# Designing a minibinder for S-adenosylmethionine tRNA ribosyltransferase

The target is an S-adenosylmethionine tRNA ribosyltransferase from Actinomycetes, possibly just one domain of it. Its site combines helical surfaces with nearby loops and a strand.

Target sequence: MPSSAAADAKYCSDACRRHRIDDTDRALERAISDILDARALTSSTCPSEAARRVAPDDWRPLMEPARRAARRMVARGEAEITQGGSVVDPSTAKGPIRIRRPR

Starting binder, 66 residues in three helices: SPAARLAALERRRERLQDEFERFLARNGYLSSAFRNLSPAERRRNARVERRYFRKFDRVDRLIAAQ

Co-folded model of the target and the binder:
Amino acid sequence: MPSSAAADAKYCSDACRRHRIDDTDRALERAISDILDARALTSSTCPSEAARRVAPDDWRPLMEPARRAARRMVARGEAEITQGGSVVDPSTAKGPIRIRRPR
Amino acid sequence: SPAARLAALERRRERLQDEFERFLARNGYLSSAFRNLSPAERRRNARVERRYFRKFDRVDRLIAAQ
Repeated sequence: MPSSAAADAKYCSDACRRHRIDDTDRALERAISDILDARALTSSTCPSEAARRVAPDDWRPLMEPARRAARRMVARGEAEITQGGSVVDPSTAKGPIRIRRPR
Repeated sequence: SPAARLAALERRRERLQDEFERFLARNGYLSSAFRNLSPAERRRNARVERRYFRKFDRVDRLIAAQ
């Protein structure tokens, strides 16, 4: 008889970590969408705003993920990324960004 | 007018967001570099962040009251 039940418990921990990362990424996209939908169509948000909404007590590690979430939304046509009011290429943008709905 | 007041508050918030994002960029928060900050730098940054959060909370309350 196999005793696999005890061994299976340890593998769940790694799968749980991968699912948590995916959940965080989805939560950041939802946060960006919720913020933008609550504002005038000409308004914008930023990655720190989304990060703080998702994890108010531990938002700093979410800054890079929030920027990635914005890039995924741009790729789907759901957002634009701007710097200084001008739309920029999400894959090459350096420094602070704004996120808005497409015009 | 109420619309003009709301627009002015939103511009204030936008300027505050720009300032905060620049502060974050200078301190490595747009990447993983912030993890290399010294304990003294972390304490200073925490104080600055709390000041920004209070300002955001205040302007957000004013916007919500419109």

On the target, the helices present Ser48, Glu49, Arg52, Trp59, Arg60, Met63 and Arg67, the loops add Arg39, Cys46, Gly95 and Pro96, and the strand supplies Arg98. All structures and binding effects here are computed estimates that experiments would have to confirm.

Each variant is built on the best design so far and compared with it. Mutations always belong to the binder.

## The first helix and the loop beyond it

The binder's Gln17 packs against the target's Cys46 and Arg98 and hydrogen-bonds to its Glu49 and Arg98. Does Q17D bring about stronger binding?

Result: No, predicted binding weakens sharply. Asp17 only rests against Arg98, and binder Leu30 loses target Pro96. The shorter side chain probably cannot reproduce glutamine's hydrogen bonds, which seems costly in this setting.

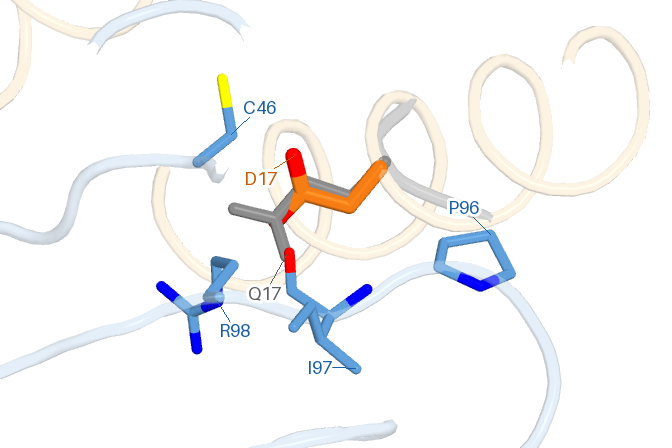
Q17D near target Cys46 and Arg98, with the old binder laid onto the new pose; the old side chain is gray, the new one orange and target residues blue. Only one of the repeated predictions is pictured each time, with dashes for its possible hydrogen bonds; some don't hold up in repeat predictions, and the text doesn't count them.

Binder Glu21 lies against target Cys46 and Pro96 and hydrogen-bonds to the backbone and side chain of Ser48, while binder Ser32 grazes target Glu64. Good or bad for binding: E21R+S32V?

Result: Very bad, by prediction. No reliable bound arrangement emerges. Arginine cannot accept hydrogen bonds as glutamate does, a plausible cause, although S32V may contribute.

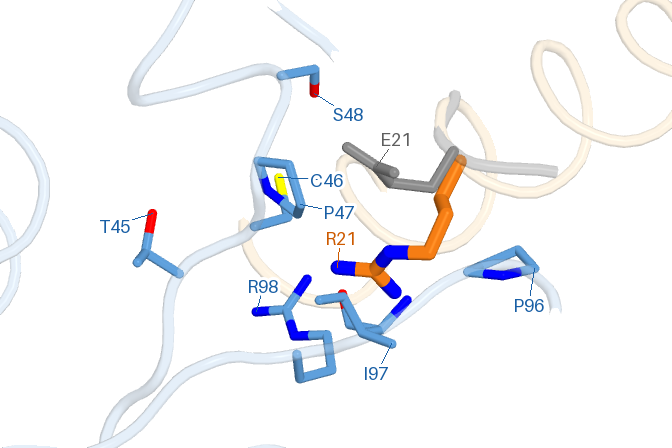
E21R, overlaid on the earlier pose, beside target Cys46, Ser48 and Pro96.

In the binder's loop, Tyr29 leans on target Arg60. Is Y29I likely to strengthen binding?

Result: No, it is probably neutral. Ile29 touches both Trp59 and Arg60, but binder Arg13 loses its salt bridge to target Glu49 and binder Gln17 stops packing on Arg98. Gains and losses may cancel.

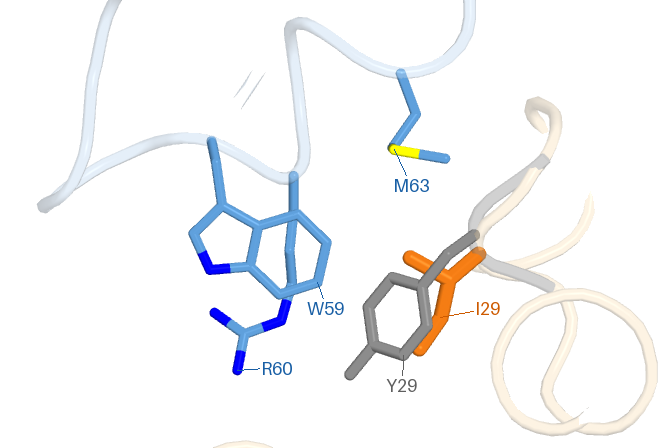
Y29I beside target Trp59, Arg60 and Met63.

Binder Arg13 pairs with target Glu49 while lying near the like-charged Arg39, and binder Asp18 pairs with target Arg98. The binder's Ser32 grazes Glu64, and its Phe56 has no steady partner. Does R13K+D18M+S32Y+F56W weaken the interaction?

Result: Yes, the modelled interaction is far weaker. Both salt bridges vanish, and binder Leu30 and Phe34 lose contacts with the target's Gly95, Pro96 and Pro61. New contacts, including Trp56 against target Glu49, apparently fail to compensate. No single mutation can be blamed.

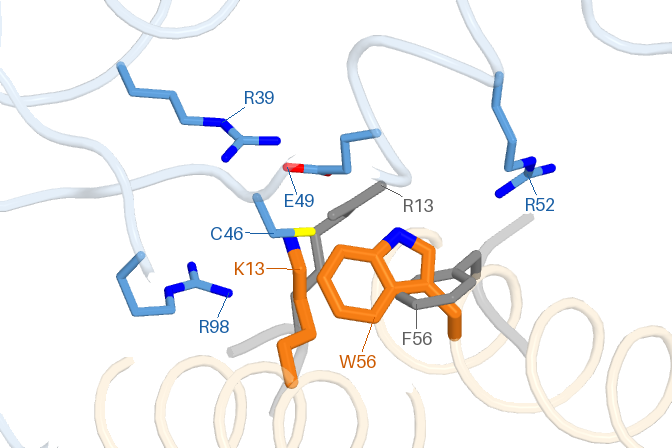
R13K and F56W among target Arg39, Glu49 and Arg52.

## The edges of the site

Binder Glu14 only brushes target Ser44 and Arg98, and binder Ala25 sits against target Pro96. Which direction does binding move with E14F+A25D?

Result: Upward, in the prediction. Phe14 packs against Arg98 and forms a backbone hydrogen bond with it, while Asp25 keeps the Pro96 contact. Binder Gln17 switches a hydrogen bond from target Glu49 to Ser48. Fuller contact with Arg98 may explain the gain, though the mutations are not separated. Both are carried forward.

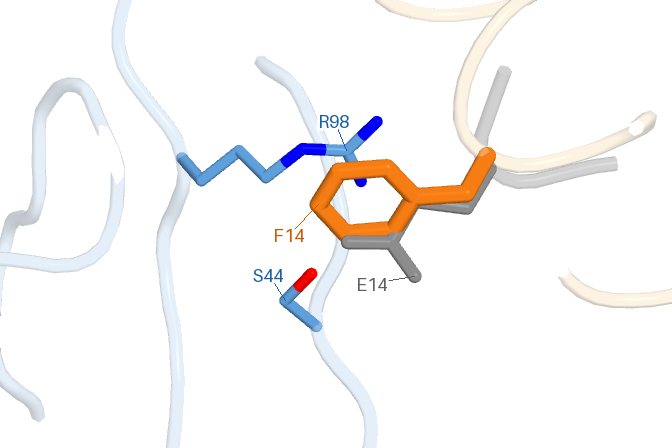
E14F beside target Ser44 and Arg98.

Ala46, on the binder's third helix, makes glancing contact with target Arg60. Does A46S bring about stronger binding?

Result: No, computed binding matches that of the best design so far. Serine is just as marginal a contact, probably too short to engage the arginine.

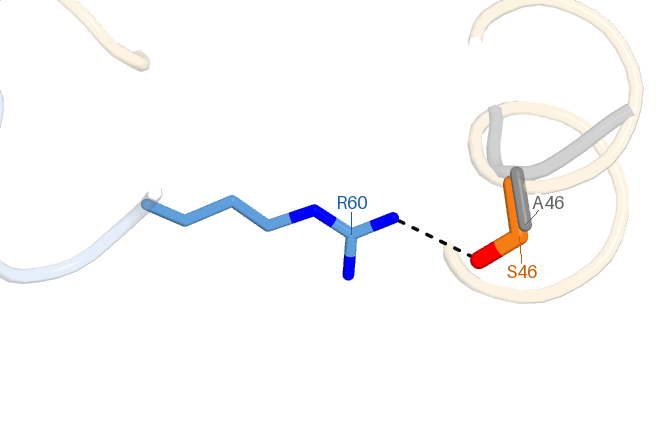
A46S near target Arg60.

Farther along that helix, binder Asp60 has no consistent contact with the target. Good or bad for binding: D60E?

Result: Good, according to the prediction, and it is kept. Glu60 forms a salt bridge with target Arg39, despite approaching the target's negative Glu49. The extra carbon likely supplies the reach. Other contacts shift too: binder Gln17 trades Ser48 for hydrogen bonds to Glu49 and Arg98, while binder Arg13 loses its salt bridge and Phe14 its backbone hydrogen bond.

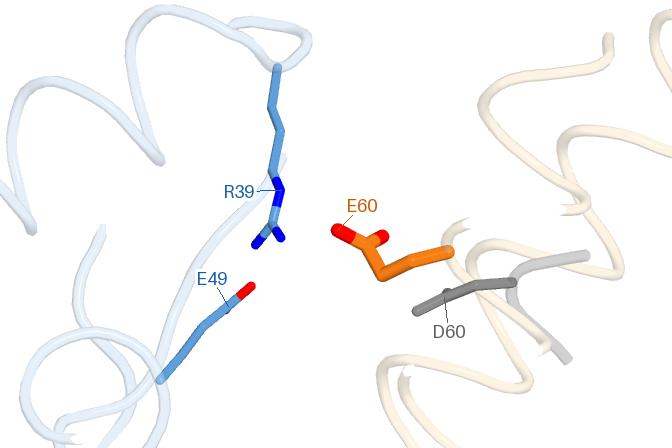
D60E with target Arg39 and Glu49.

## From the target's Ser48 to its Arg60 helix

Binder Glu21 still holds target Ser48 by hydrogen bonds and packs against Cys46 and Pro96. Is E21L likely to strengthen binding?

Result: No, it probably weakens it greatly. Leu21 packs against Cys46, Pro96 and Arg98 but cannot hydrogen-bond to Ser48. Binder Asp18 also loses its salt bridge, and binder Phe20 its Ser48 contact. Hydrogen bonds gained elsewhere do not rescue the variant, suggesting that this spot needs polar bonding as well as packing.

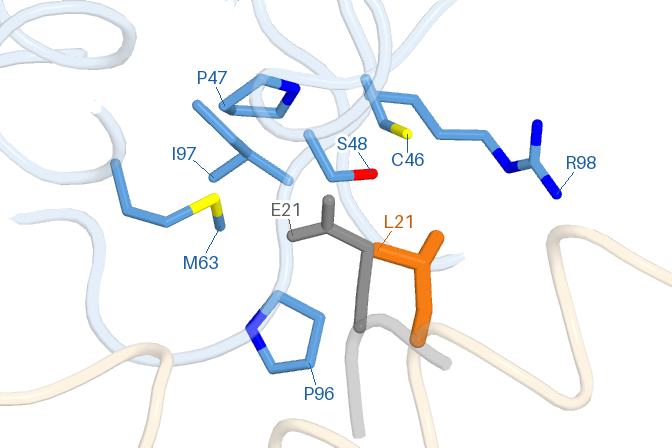
E21L among target Cys46, Ser48, Pro96 and Arg98.

On the binder's second helix, Phe34 rests on target Arg60 and Pro61. Does F34Y weaken the interaction?

Result: No, the predicted interaction is essentially unaffected. Tyr34 touches both residues only lightly, so close packing here may count for little.

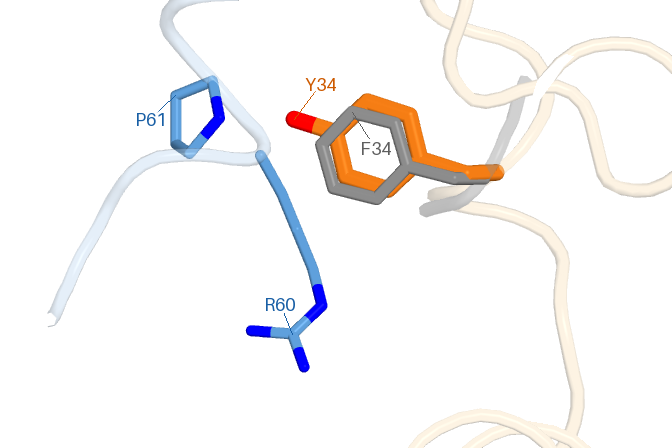
F34Y beside target Arg60 and Pro61.

Ser31, in the binder's loop, just reaches target Glu64. Which direction does binding move with S31R?

Result: Steeply downward in the prediction, with no dependable pose. The earlier contacts do not explain this. Arginine could in principle pair with Glu64, but it may crowd the site or disturb the loop.

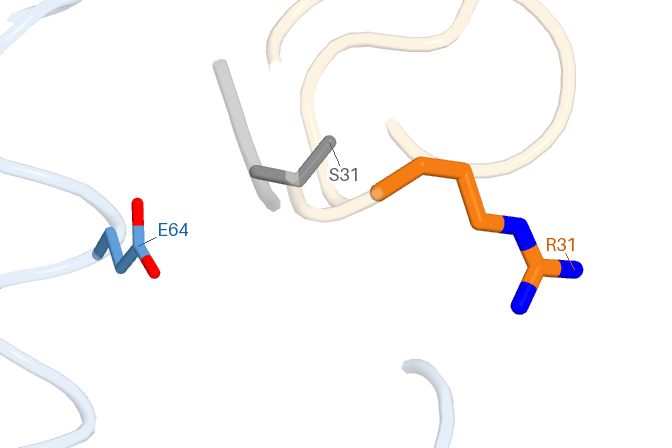
S31R, overlaid on the earlier pose, near target Glu64.

Binder Phe34 lies on target Arg60 and Pro61, and binder Ala46 now has no steady contact. Does F34Y+A46R bring about stronger binding?

Result: No, predicted binding stays level. Tyr34 packs against Arg60 alone, and Arg46 merely skims it, probably too lightly for the like charges to matter.

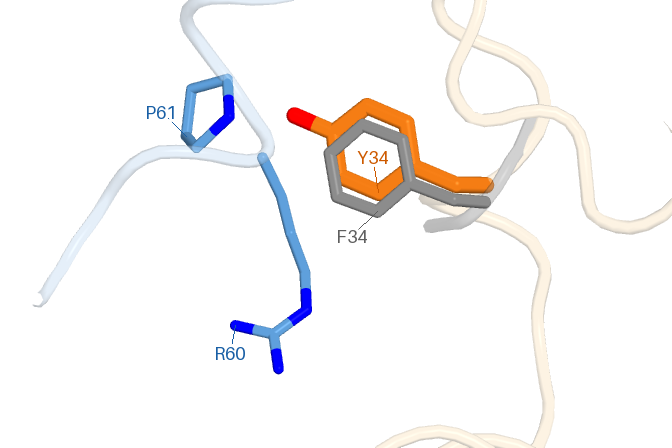
F34Y with target Arg60 and Pro61.

## Around the target's Trp59 and Pro96

The binder's Phe14 packs against target Arg98, and its Leu24 against Trp59 and Met63. Its Glu49 touches Trp59 and pairs with Arg60, and its Phe53 covers Arg52 and Trp59. Good or bad for binding: F14Y+L24M+E49L+F53V?

Result: Very bad, as modelled. The binder finds no convincing placement. Three mutations alter neighbours of Trp59 and one also removes a charged partner of Arg60, so disruption of that patch is a reasonable guess.

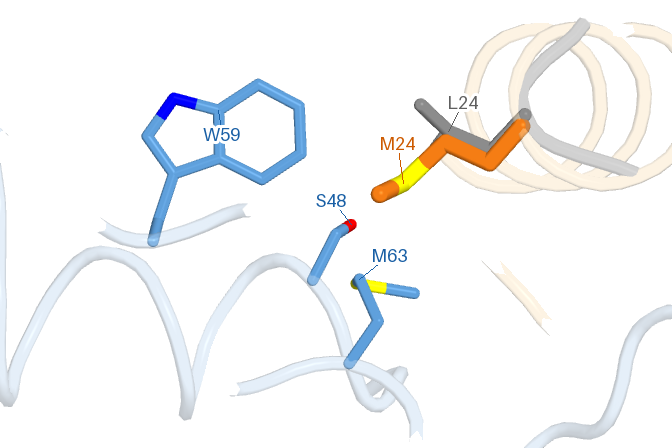
L24M, overlaid on the earlier pose, beside target Ser48, Trp59 and Met63.

Binder Phe14 lies on target Arg98, and binder Leu30 on Arg67, Gly95 and Pro96. The binder's Phe34 touches Arg60 and Pro61, while its Ala46 lacks a steady partner. Is F14D+L30F+F34Y+A46R likely to strengthen binding?

Result: Yes, a gain is predicted, and all four mutations are carried forward. Asp14 adds a salt bridge to its packing on Arg98, and Phe30 reaches Met63 while keeping leucine's contacts. Tyr34 and Arg46 both pack against target Arg60. Because F34Y+A46R was neutral alone, the benefit probably involves the new charge pair, the larger ring at position 30, or both.

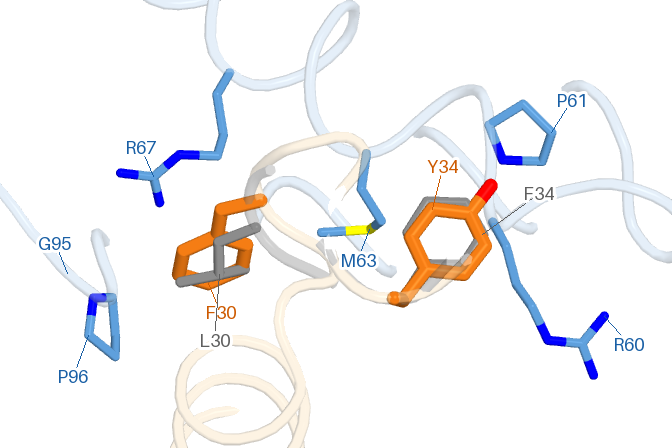
L30F and F34Y among target Arg60, Met63, Arg67 and Pro96.

Binder Leu24 contacts target Trp59 and Met63, and binder Phe53 contacts Arg52 and Trp59. Does L24Q+F53Q weaken the interaction?

Result: Yes, it is predicted to weaken severely, and no trustworthy pose remains. Polar amides are likely poor substitutes for the hydrophobic cover on Trp59, though the share of each mutation is unknown.

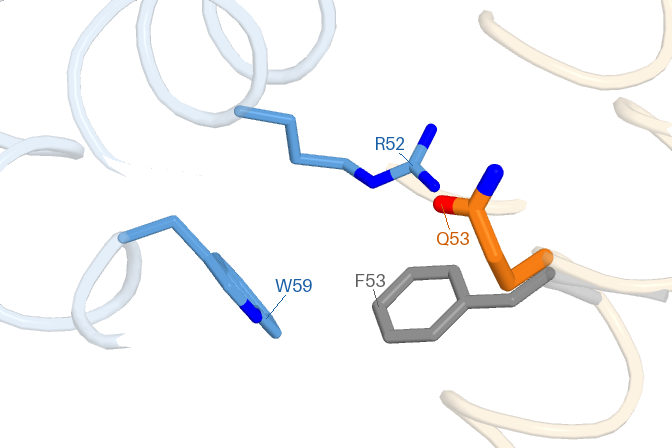
F53Q, overlaid on the earlier pose, beside target Arg52 and Trp59.

Binder Asp18 forms a salt bridge with target Arg98, and binder Arg22 brushes Pro96. Which direction does binding move with D18W+R22Y?

Result: Nowhere; the prediction stays flat. Both new rings only graze Pro96, while binder Asp25 loses Pro96 and binder Tyr29 loses Trp59. The Asp18 salt bridge seems dispensable here, perhaps because binder Asp14 also serves Arg98.

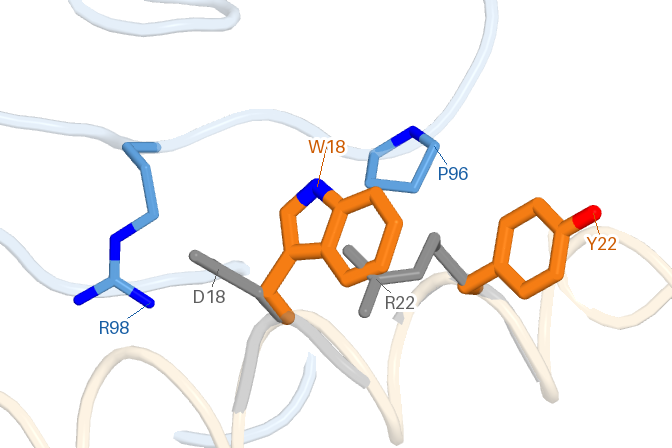
D18W and R22Y near target Pro96 and Arg98.

## The charged residues and their neighbours

The binder's Tyr29 packs against target Trp59 and Arg60, and its Arg46 against Arg60. Its Glu49 touches Trp59 and pairs with Arg60, while its Phe56 skims Arg52. Does Y29F+R46L+E49T+F56H bring about stronger binding?

Result: No, computed binding falls a long way. Phe29 and His56 keep similar contacts, but Leu46 loses touch and Thr49 hardly reaches Trp59 or Arg60. Binder Phe30 also leaves Gly95 and Pro96. The lost Arg60 salt bridge is a likely contributor, and a new one between binder Asp57 and target Arg52 does not appear to make up for it.

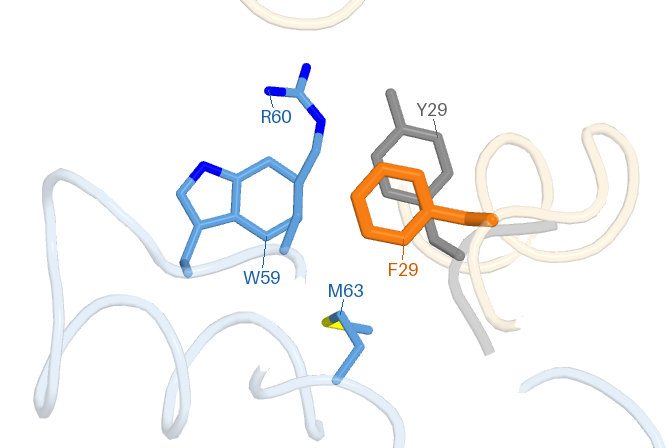
Y29F beside target Trp59, Arg60 and Met63.

Binder Glu21 hydrogen-bonds to target Ser48 and packs on Cys46 and Pro96, and binder Glu49 engages Trp59 and Arg60. Good or bad for binding: E21I+E49R?

Result: Very bad in the prediction, which yields no credible complex. Isoleucine cannot supply the Ser48 hydrogen bonds, and Arg49 would face target Arg60 with a like charge. Either could be responsible.

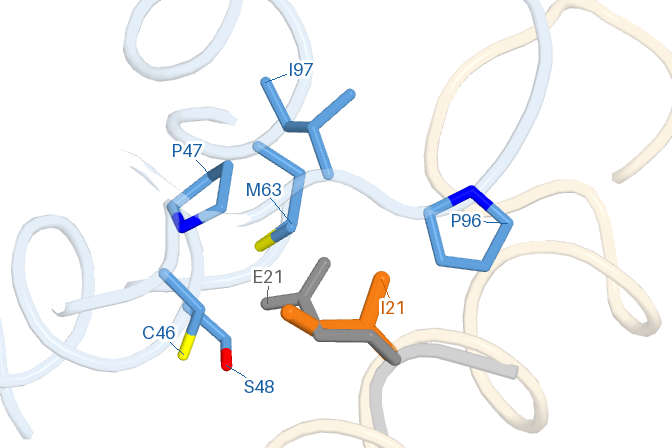
E21I, overlaid on the earlier pose, near target Cys46, Ser48 and Pro96.

Binder Arg13 sits near the target's positive Arg39, and binder Phe30 spans Met63, Arg67, Gly95 and Pro96. Is R13T+F30L likely to strengthen binding?

Result: No, it probably weakens it. Thr13 makes no steady contact and Leu30 falls short of Met63. Binder Tyr29 also loses Trp59, and binder Tyr34 loses Arg60. This fits a useful role for the ring at position 30, although R13T may share the blame.

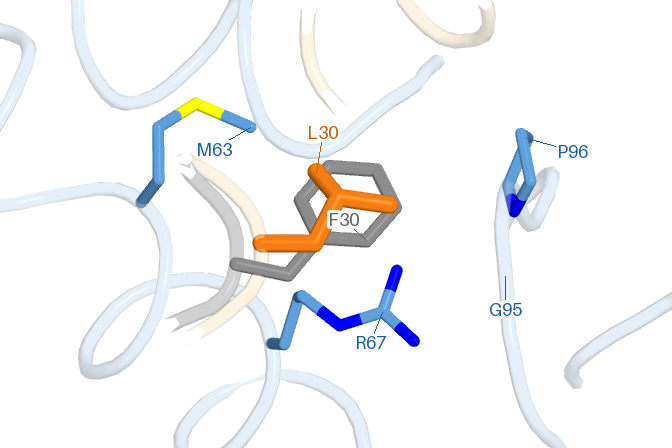
F30L among target Met63, Arg67, Gly95 and Pro96.

Binder Gln17 packs on target Cys46 and hydrogen-bonds to the target's Glu49 and Arg98, while binder Arg22 grazes Pro96. Does Q17D+R22Y weaken the interaction?

Result: No, the modelled interaction is about the same. Asp17 loses the hydrogen bonds but packs against target Cys46 and the like-charged Glu49, and Tyr22 stays marginal. Binder Arg13, Tyr52 and Phe56 gain packing on target Arg39, Arg52 and Glu49, respectively. Since Q17D was so costly in the starting design, its effect seems to depend on its surroundings.

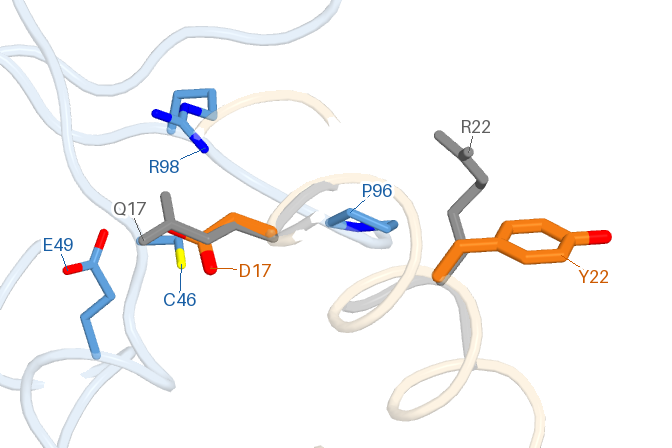
Q17D and R22Y with target Cys46, Glu49, Pro96 and Arg98.

## The complete interface

The best design overall is the one produced by F14D+L30F+F34Y+A46R. Relative to the start it carries E14D+A25D+L30F+F34Y+A46R+D60E, and it is predicted to bind far better, with a confidently modelled interface.

Final sequence: SPAARLAALERRRDRLQDEFERFLDRNGYFSSAYRNLSPAERRRNRRVERRYFRKFDRVERLIAAQ

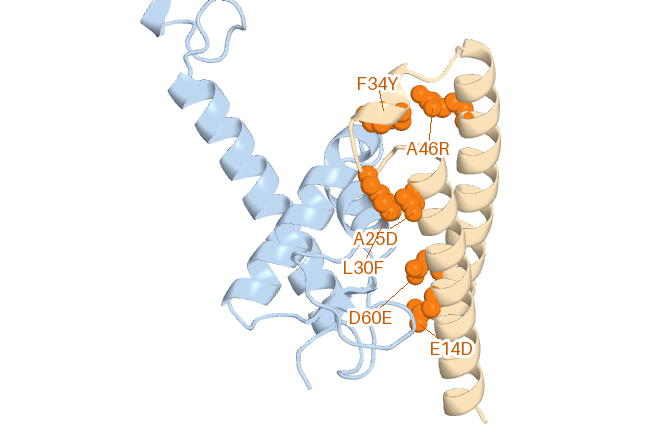
The whole final complex, with the target pale blue, the binder pale orange and side chains that differ from the start as orange spheres.

## What this target wants

The predictions favor glutamate at binder position 21, hydrogen-bonded to target Ser48. Every variant replacing it fares far worse, including leucine alone. They also favor hydrophobic cover on target Trp59 from binder Phe20, Leu24 and Phe53, with binder Glu49 pairing with target Arg60. Phe20 is never varied, however, and the other three change only in combinations.

In the binder's loop, the predictions favor a large aromatic residue at position 30, spanning the target's Met63 and Pro96, and keeping serine at 31. Target Arg98 is well served by binder Asp14, Gln17 and Asp18, although 17 and 18 can each change in the final design without a predicted loss when R22Y accompanies them. Glutamate is preferred to aspartate at binder position 60, even though its salt bridge to Arg39 is absent from the final model. Binder positions 22, 29, 34 and 46 appear more forgiving.

The changes to avoid, on these predictions, are removing the acid at binder position 21 or 49, making 24 and 53 polar together, and placing arginine at 31.